# Reading mutations at a nanobody interface on a DUF4177 domain

The surface to be covered is a patch of strand, loop and short helix on a DUF4177 domain-containing protein from Bacillota, the target here. Its sequence and that of the starting nanobody follow, each numbered sequentially along its chain.

Target: MKKYEYVRVSITGLSGRYGYSDGRGVMSPREVIDSYAAKGYSYKGMLPVGLRGSHGAVAEYDLVFETEV

Starting nanobody: QVKLEESGGGSVQTGGSLRLTCAASGRTSGIYVMGWFRQAPGKEREFVSGINYYGDYTGYADSVKGRFTISRDNAKNTVDLQMNSLKPEDTAIYYCAAKEEPRLTKEEEDYDYWGQGTQVTVSS

Backbone model:
């Protein structure tokens, strides 16, 4: 049975780049992917979550991870 | 069992430049984040800059953005801080710090290893 987890990434205040923030620290999307791979998840892709401006710039992404339960 | 050694400190006039280097030795395989803090006389130690393991994700204190550049060489286990356009308020002891966890933070209590510090003095 497959289980999916989603990690929200956005522009972080500390780095100025897309990443995961827990309010105290930040991780790059690559580091999130590596962390989930170490826990047995497969990275499946990203979902644009919201748009910014008239040209469709993406404000946030969800990184999608899959595992078997 | 990680040792951090800073070098490159010294005295310089306002507008000058210095390059700090921190060399890590010992069990460095678990080191993800490296960074720099500084402490001026009579003040608390504050975050200056940090860099992730891959070297492509950096953070800076607002007071140094655009003037300081952090970089990292994993083959040498070093992190550098290029400090340009130095001001008297940059005068401090600069400390290298490292974390065994990949989350880049600016809170000193999150850092696992610390160097002895190197003095940077910027004169008028």
């Amino acid at each position: 049975m497959k289980k999916y987890e989603y990690v929200r990434v956005s522009i972080t205040g500390l780095s100025g780049r897309y990443g995961y923030s827990d309010g105290r620290g930040v991780m790059s999307p690559r580091e999130v992917i590596d962390s989930y791979a170490a826990k047995g998840y497969s990275y499946k892709g990203m979902l644009p979550v919201g748009l910014r401006g008239s040209h469709g710039a993406v404000a946030e992404y969800d990184l999608v991870f899959e595992t078997e339960v | 069992q990680v040792k951090l050694e800073e070098s490159g400190g010294g005295s310089v006039q306002t507008g000058g430049s210095l390059r700090l280097t921190c060399a890590a030795s010992g069990r460095t395989s678990g080191i993800y984040v490296m960074g720099w803090f500084r402490q001026a006389p009579g003040k608390e130690r504050e975050f200056v800059s940090g860099i992730n393991y891959y070297g492509d994700y950096t953070g800076y204190a607002d007071s140094v953005k655009g003037r300081f550049t952090i970089s990292r060489d994993n083959a040498k286990n070093t992190v550098d801080l290029q400090m340009n356009s130095l001001k008297p308020e940059d005068t401090a002891i600069y400390y290298c710090a490292a974390k065994e966890e990949p989350r880049l933070t600016k809170e000193e209590e999150d850092y696992d290893y610390w160097g002895q510090g190197t003095q940077v003095t910027v004169s008028s």

The target's patch mixes greasy and charged ground. Leu14, Val26 and Met27 offer hydrophobic contact, Arg17, Arg24 and Arg30 bring positive charge, and Asp22 and Glu31 bring negative charge. The nanobody meets it mainly with two loops, CDR2 (around residues 52 to 59) and CDR3 (around 99 to 110). Nothing here was measured at the bench: structures and effects on binding alike are computed.

## 1. CDR3, positions 107 and 110

Say whether mutating glutamate 107 to proline together with aspartate 110 to glutamate hurts or helps the binder's predicted binding to the target.

It is predicted to hurt, so the best design so far remains the starting one. There, the binder's Glu107 packs against the target's Arg24, and Asp110 forms a salt bridge with the same arginine. The model finds no clear placement for the new side chains, so no replacement contacts can be read. Proline has no charge to offer Arg24, which may contribute, but the two mutations cannot be separated.

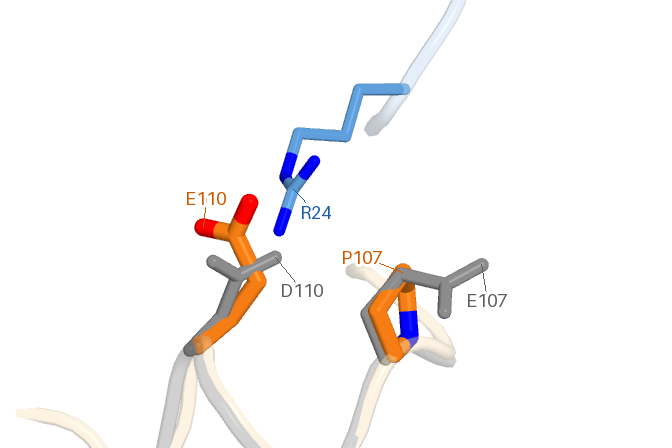
Aspartate 110 to glutamate and glutamate 107 to proline, laid onto the earlier design's pose: old side chains gray, new ones orange, the target's Arg24 blue. Here and below, any dashes link polar atoms that lie close in one sampled model; the text follows the consensus of the predictions, so the two can differ.

## 2. CDR2 and CDR3, positions 54 and 102

Is complex formation with the target favoured or disfavoured by tyrosine 54 to aspartate plus proline 102 to glycine?

Disfavoured, by prediction, and neither mutation is kept. In the best design so far, Tyr54 in CDR2 packs on the target's Arg30 and Glu31 and hydrogen-bonds to Asp34, while Pro102 in CDR3 packs on Met27. The variant's own contacts are too uncertain to read. Glycine has no side chain to lay against Met27, yet this pair alone cannot say which change matters.

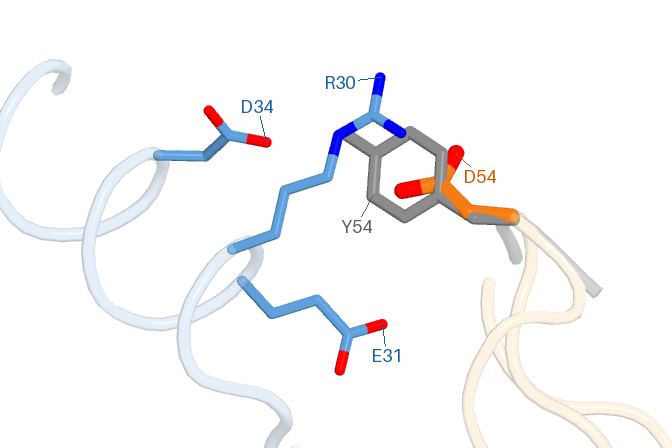
Tyrosine 54 to aspartate, laid onto the earlier design's pose, with the target's Arg30, Glu31 and Asp34.

## 3. CDR2, position 54

Which direction does binding move with tyrosine 54 to aspartate on its own?

Downward, the model expects, and tyrosine stays. This variant isolates half of the previous pair and shows that the aspartate is unfavourable even without the glycine. Tyr54's packing on the target's Arg30 and Glu31, and its hydrogen bond to Asp34, have no dependable successor in the model. A likely reason is size: aspartate is much smaller than tyrosine and has no ring with which to cover those residues.

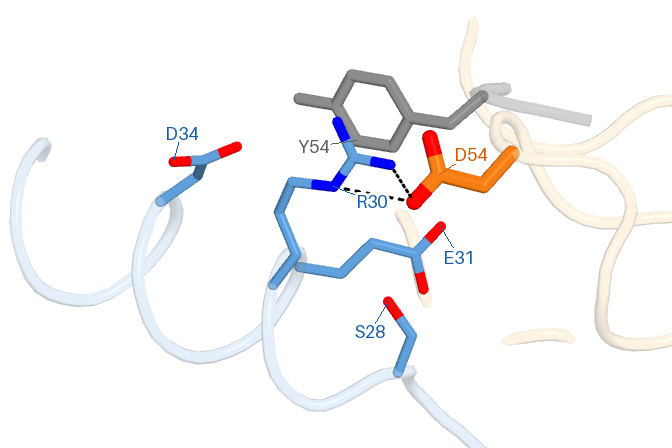
Tyrosine 54 to aspartate, with the target's Ser28, Arg30, Glu31 and Asp34.

## 4. CDR2 and CDR3, positions 54 and 104

Is tyrosine 54 to arginine, combined with leucine 104 to glycine, likely to make the binder stickier toward the target?

No, it is predicted to be less sticky, and the best design so far is unchanged. Tyr54 has the contacts already described. Leu104, in CDR3, packs on the target's Leu14 and Val26, and its backbone hydrogen-bonds with Val26's backbone. Neither new residue is placed reliably. Glycine gives up leucine's hydrophobic side chain, a plausible cost on this greasy ground, but the arginine's share remains unknown.

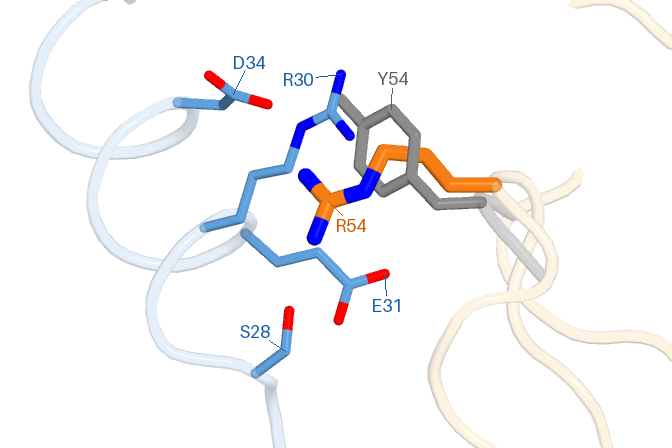
Tyrosine 54 to arginine, laid onto the earlier design's pose, with the target's Ser28, Arg30, Glu31 and Asp34.

## 5. CDR2, position 56

Indicate whether aspartate 56 to glutamine raises, lowers, or preserves binding to the target.

The prediction is that it lowers it, so aspartate is retained. Asp56 sits in CDR2, where its backbone hydrogen-bonds to the target's Arg17. Glutamine also has a backbone, so that contact alone does not explain the loss, and the model gives no trustworthy view of the new residue. One inference is that the lost negative charge matters beside a target surface rich in arginine.

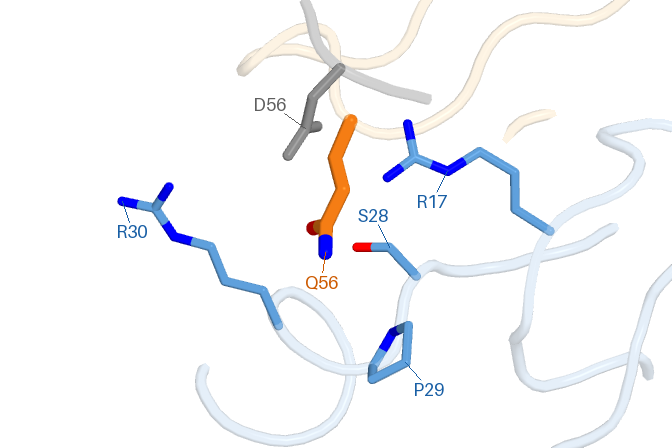
Aspartate 56 to glutamine, laid onto the earlier design's pose, with the target's Arg17, Ser28, Pro29 and Arg30.

## 6. CDR3, position 102

Is proline 102 to valine harmful or helpful to the complex with the target?

Helpful, according to the prediction, and valine 102 is carried forward in a new best design so far. The direct contact is the same in kind: valine, like proline, packs on the target's Met27. Around it, Asp56 gains a salt bridge with Arg30, Tyr57 packs on Tyr18 but no longer on Arg17, and Arg103 packs on Arg24. Thr105 and Glu107 lose their packing on Gly25 and Arg24. Valine's compact hydrophobic side chain suits Met27, though the wider shifts may matter as much.

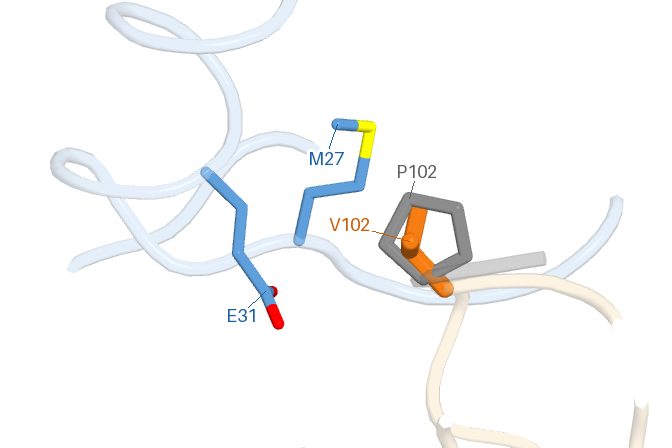
Proline 102 to valine, with the target's Met27 and Glu31.

## 7. CDR3, position 103

Say whether arginine 103 to glycine hurts or helps the binder's binding to the target.

Neither: predicted binding is about the same, and arginine stays in the best design so far. Arg103 packs on the target's Asp22, Arg24, Gly25 and Met27 and forms a salt bridge with Asp22, while its positive charge also lies near that of Arg24. Glycine keeps only slight contact. Elsewhere, Asn52 loses its hydrogen bond to Glu31 and Leu104 its packing on Val26, but Tyr57 packs on Arg17, Lys99 hydrogen-bonds to Arg24's backbone, and Glu101 forms a salt bridge with Arg24. These gains may offset the losses.

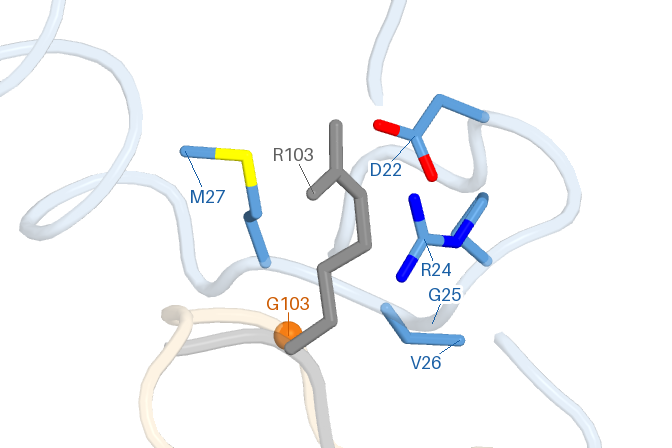
Arginine 103 to glycine, with the target's Asp22, Arg24, Gly25, Val26 and Met27.

## 8. CDR2, position 54

Is complex formation with the target favoured or disfavoured by tyrosine 54 to asparagine?

Strongly disfavoured, in the model's estimate, so tyrosine is kept. Tyr54 still packs on the target's Arg30 and Glu31 and hydrogen-bonds to Asp34, whereas asparagine's position is unresolved. Asparagine is polar and uncharged, but about as small as aspartate, so lost size again offers a possible explanation.

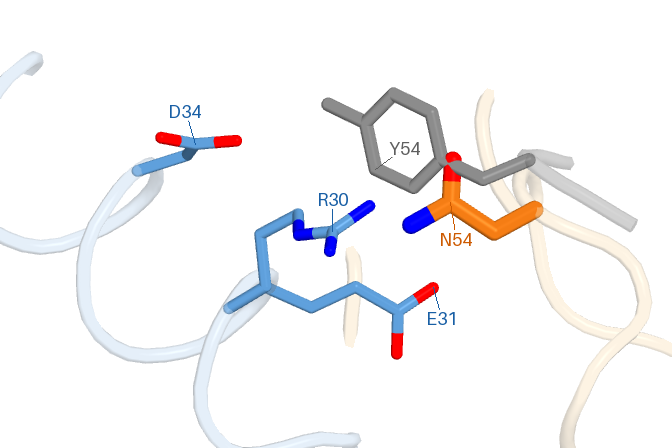
Tyrosine 54 to asparagine, with the target's Arg30, Glu31 and Asp34.

## 9. CDR2, position 59

Which direction does binding move with glycine 59 to aspartate?

Sharply downward, by prediction, and glycine remains. Gly59 lies at the far end of CDR2 and makes only slight contact with the target's Leu14 and Ser15. Aspartate's contacts cannot be read with any assurance. Since glycine has no side chain, the likeliest inference is that there is little room here for one.

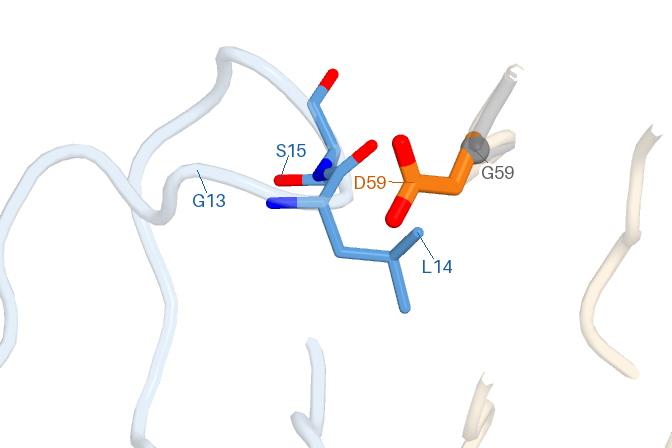
Glycine 59 to aspartate, laid onto the earlier design's pose, with the target's Gly13, Leu14 and Ser15.

## 10. CDR2, positions 53 and 58

Is tyrosine 53 to lysine, made together with threonine 58 to aspartate, likely to make the binder stickier toward the target?

Yes, it is predicted to be stickier, and both mutations join valine 102 in the best design so far. Residue 53 touches the target's Glu31 only lightly before and after. Residue 58 changes more: threonine grazes Leu14 and Ser15, while aspartate forms a salt bridge with Arg17. Tyr57 also packs on Arg17 and Asp110 pairs with Arg24, while Arg103 no longer packs on Arg24. Opposite charges make the Asp58–Arg17 pair a plausible contributor, but the two mutations are not separated.

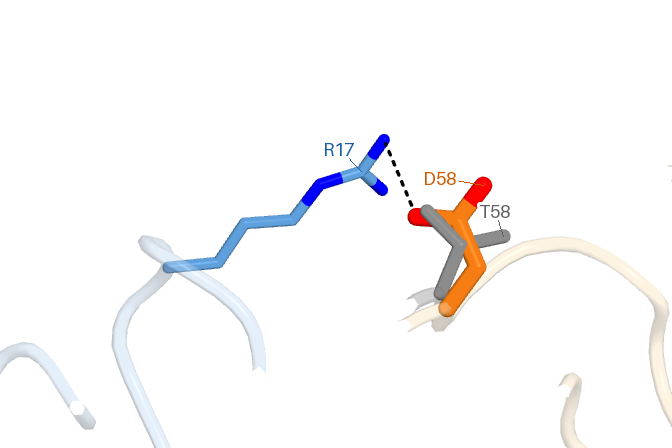
Threonine 58 to aspartate, with the target's Arg17.

## 11. CDR3, position 102

Indicate whether valine 102 to phenylalanine raises, lowers, or preserves binding to the target.

It lowers predicted binding, and by a large margin, so valine holds its place. Val102 packs on the target's Met27 and Glu31. Phenylalanine still packs on Met27, but exchanges Glu31 for Ser35. Hydrophobic character is therefore not enough by itself; the larger aromatic ring may simply be too bulky here.

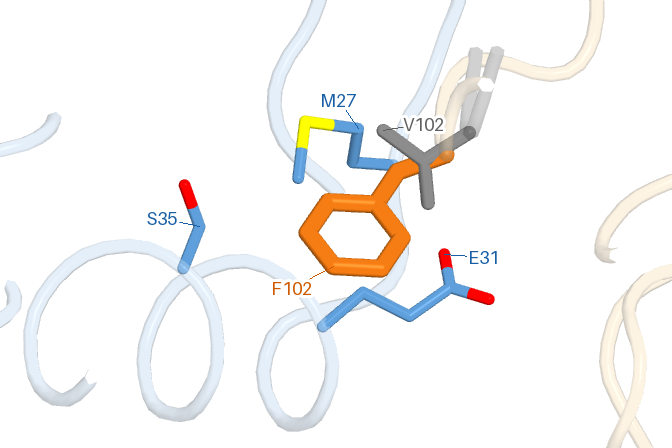
Valine 102 to phenylalanine, with the target's Met27, Glu31 and Ser35.

## 12. CDR2 and CDR3, positions 57 and 103

Is the pairing of tyrosine 57 to leucine with arginine 103 to leucine harmful or helpful to the complex with the target?

Harmful, and severely so by prediction; neither leucine is adopted. Tyr57 is the hub of CDR2: it packs on the target's Ser15, Arg17, Tyr18, Val26, Met27 and Ser28, and hydrogen-bonds to Ser15 and to Tyr18's backbone. Arg103 contributes its salt bridge with Asp22. Leucine can make neither a side-chain hydrogen bond nor a salt bridge. Arginine 103 to glycine was roughly neutral earlier, which points towards Tyr57 without proving it, since leucine is not glycine and the background has changed.

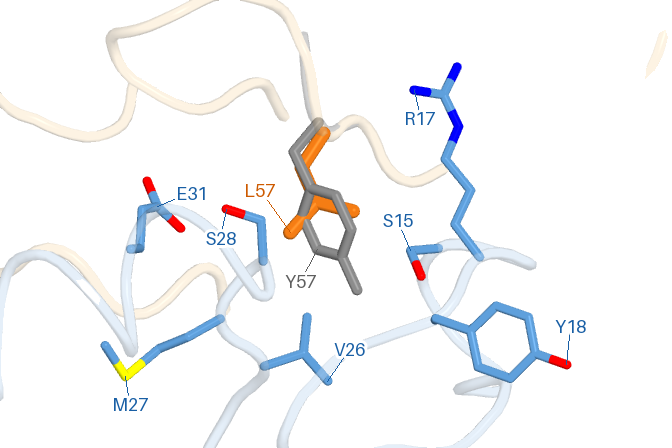
Tyrosine 57 to leucine, laid onto the earlier design's pose, with the target's Ser15, Arg17, Tyr18, Val26, Met27, Ser28 and Glu31.

## 13. CDR2, position 59

Say whether glycine 59 to alanine hurts or helps the binder's binding to the target.

It hurts, with a large predicted loss, and glycine stays. Even this smallest of added side chains has no lasting contact with the target, where glycine lightly touched Leu14 and Ser15. Nearby, Phe47 loses its packing on Leu14, Asp56 its salt bridge with Arg30, and Tyr57 its hydrogen bond to Tyr18's backbone. New hydrogen bonds appear from Gly55's backbone to Arg17, Asp56 to Ser28 and Tyr57 to Thr12. The result again fits a position with little room to spare.

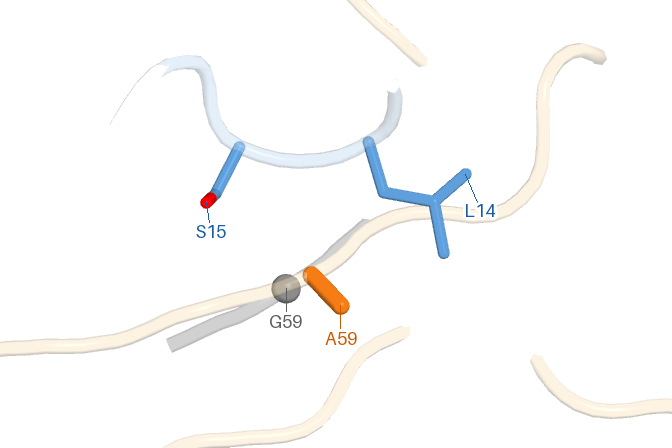
Glycine 59 to alanine, with the target's Leu14 and Ser15.

## 14. CDR2 and CDR3, positions 54 and 110

Is complex formation with the target favoured or disfavoured by tyrosine 54 to glutamate plus aspartate 110 to serine?

Favoured, the model predicts, and both mutations enter the best design so far, beside valine 102, lysine 53 and aspartate 58. The contacts do not explain why. Tyr54 gives up its packing on the target's Arg30 and Glu31 and its hydrogen bond to Asp34; Asp110 gives up its salt bridge with Arg24. Neither replacement holds a steady contact, and the one listed gain is Arg103 packing on Arg24. This tempers the earlier inference about size at position 54, and the pair leaves each mutation's share open.

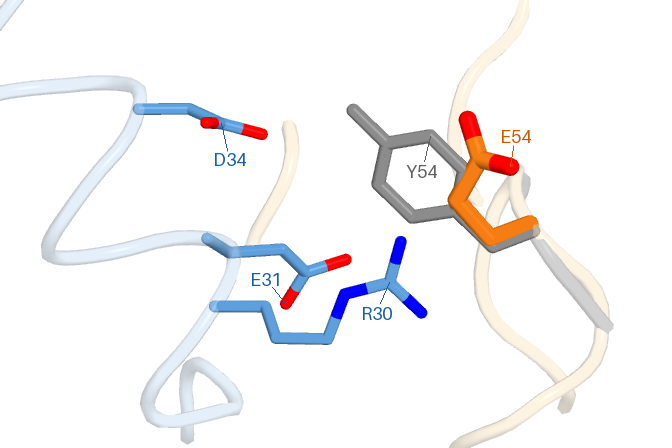
Tyrosine 54 to glutamate, with the target's Arg30, Glu31 and Asp34.

## 15. CDR2, position 58

Which direction does binding move with aspartate 58 to methionine?

Nowhere much: predicted binding stays about flat, and aspartate is kept. In the best design so far, Asp58 only lightly touches the target's Leu14, Ser15 and Arg17, and methionine does the same. Methionine has no charge, so a salt bridge from position 58 to Arg17 does not appear essential in this background.

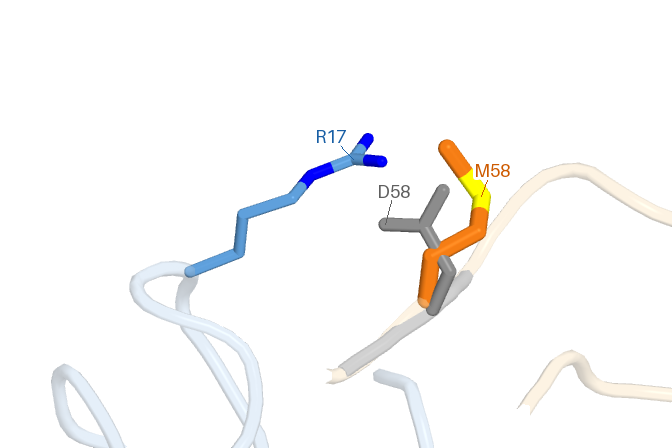
Aspartate 58 to methionine, with the target's Arg17.

## 16. CDR2, positions 52 and 59

Is asparagine 52 to arginine, together with glycine 59 to arginine, likely to make the binder stickier toward the target?

No, it is predicted to be far less sticky, and both original residues stay. Asn52 hydrogen-bonds to the target's Glu31, and Gly59 lightly touches Leu14 and Ser15. The model offers no reliable position for either arginine. A long side chain at 59 fits the earlier inference about limited room, but the effect at 52 cannot be judged separately.

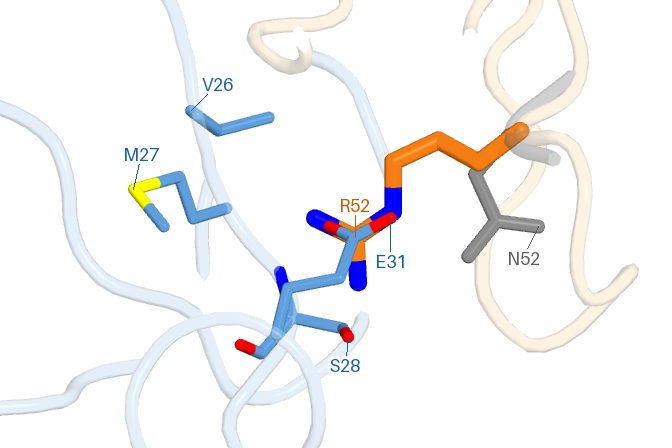
Asparagine 52 to arginine, laid onto the earlier design's pose, with the target's Val26, Met27, Ser28 and Glu31.

## The overall best design

The last best design is the overall best. It differs from the start by lysine 53, glutamate 54, aspartate 58, valine 102 and serine 110, and its predicted binding is far better. The model is moderately confident in its interface.

Final nanobody: QVKLEESGGGSVQTGGSLRLTCAASGRTSGIYVMGWFRQAPGKEREFVSGINKEGDYDGYADSVKGRFTISRDNAKNTVDLQMNSLKPEDTAIYYCAAKEEVRLTKEEESYDYWGQGTQVTVSS

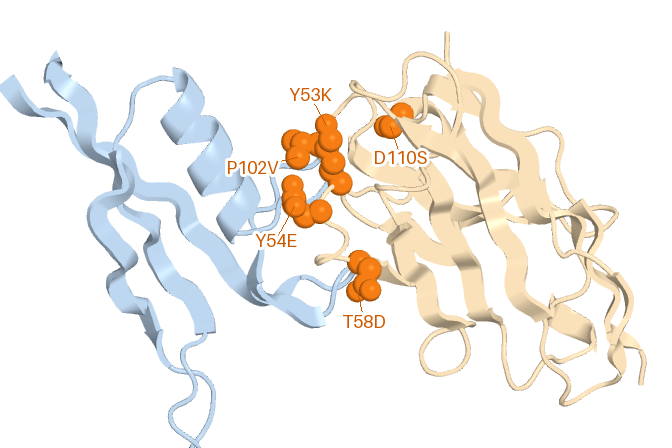
The whole final complex, target pale blue and binder pale orange, with side chains that differ from the start as orange spheres.

## What this target wants from a binder

The predictions favor a CDR2 centred on Tyr57, an aromatic residue that can also hydrogen-bond, set among the target's Ser15, Arg17, Tyr18, Val26 and Ser28. Its only replacement, leucine, came paired with another mutation, so its importance is likely rather than isolated. Asp56 is better supported: its backbone reaches Arg17, its side chain pairs with Arg30 in the final model, and glutamine alone does worse. Asn52 bonds to Glu31 but was tested only in a pair.

Gly59 is best left without a side chain, as aspartate and alanine each fare far worse alone. Position 58 is more tolerant, accepting aspartate or methionine about equally.

In CDR3, position 102 favors a compact hydrophobic residue against Met27: valine improves on proline, while phenylalanine is far worse. Leu104 supplies hydrophobic contact with Leu14 and a backbone link to Val26, though its replacement was never tested alone. Arg103 pairs with Asp22, but glycine's neutral result suggests that other contacts can compensate.

Position 54 calls for caution. Aspartate and asparagine are unfavourable alone, yet glutamate appears in the overall best design alongside serine 110. Position 110 likewise has no isolated test, so losing its salt bridge with Arg24 should be called neither good nor bad in itself. The predictions favor keeping the Tyr57 hub, Asp56's negative charge and the compact fit at 59 and 102, and avoiding added bulk at those last two positions.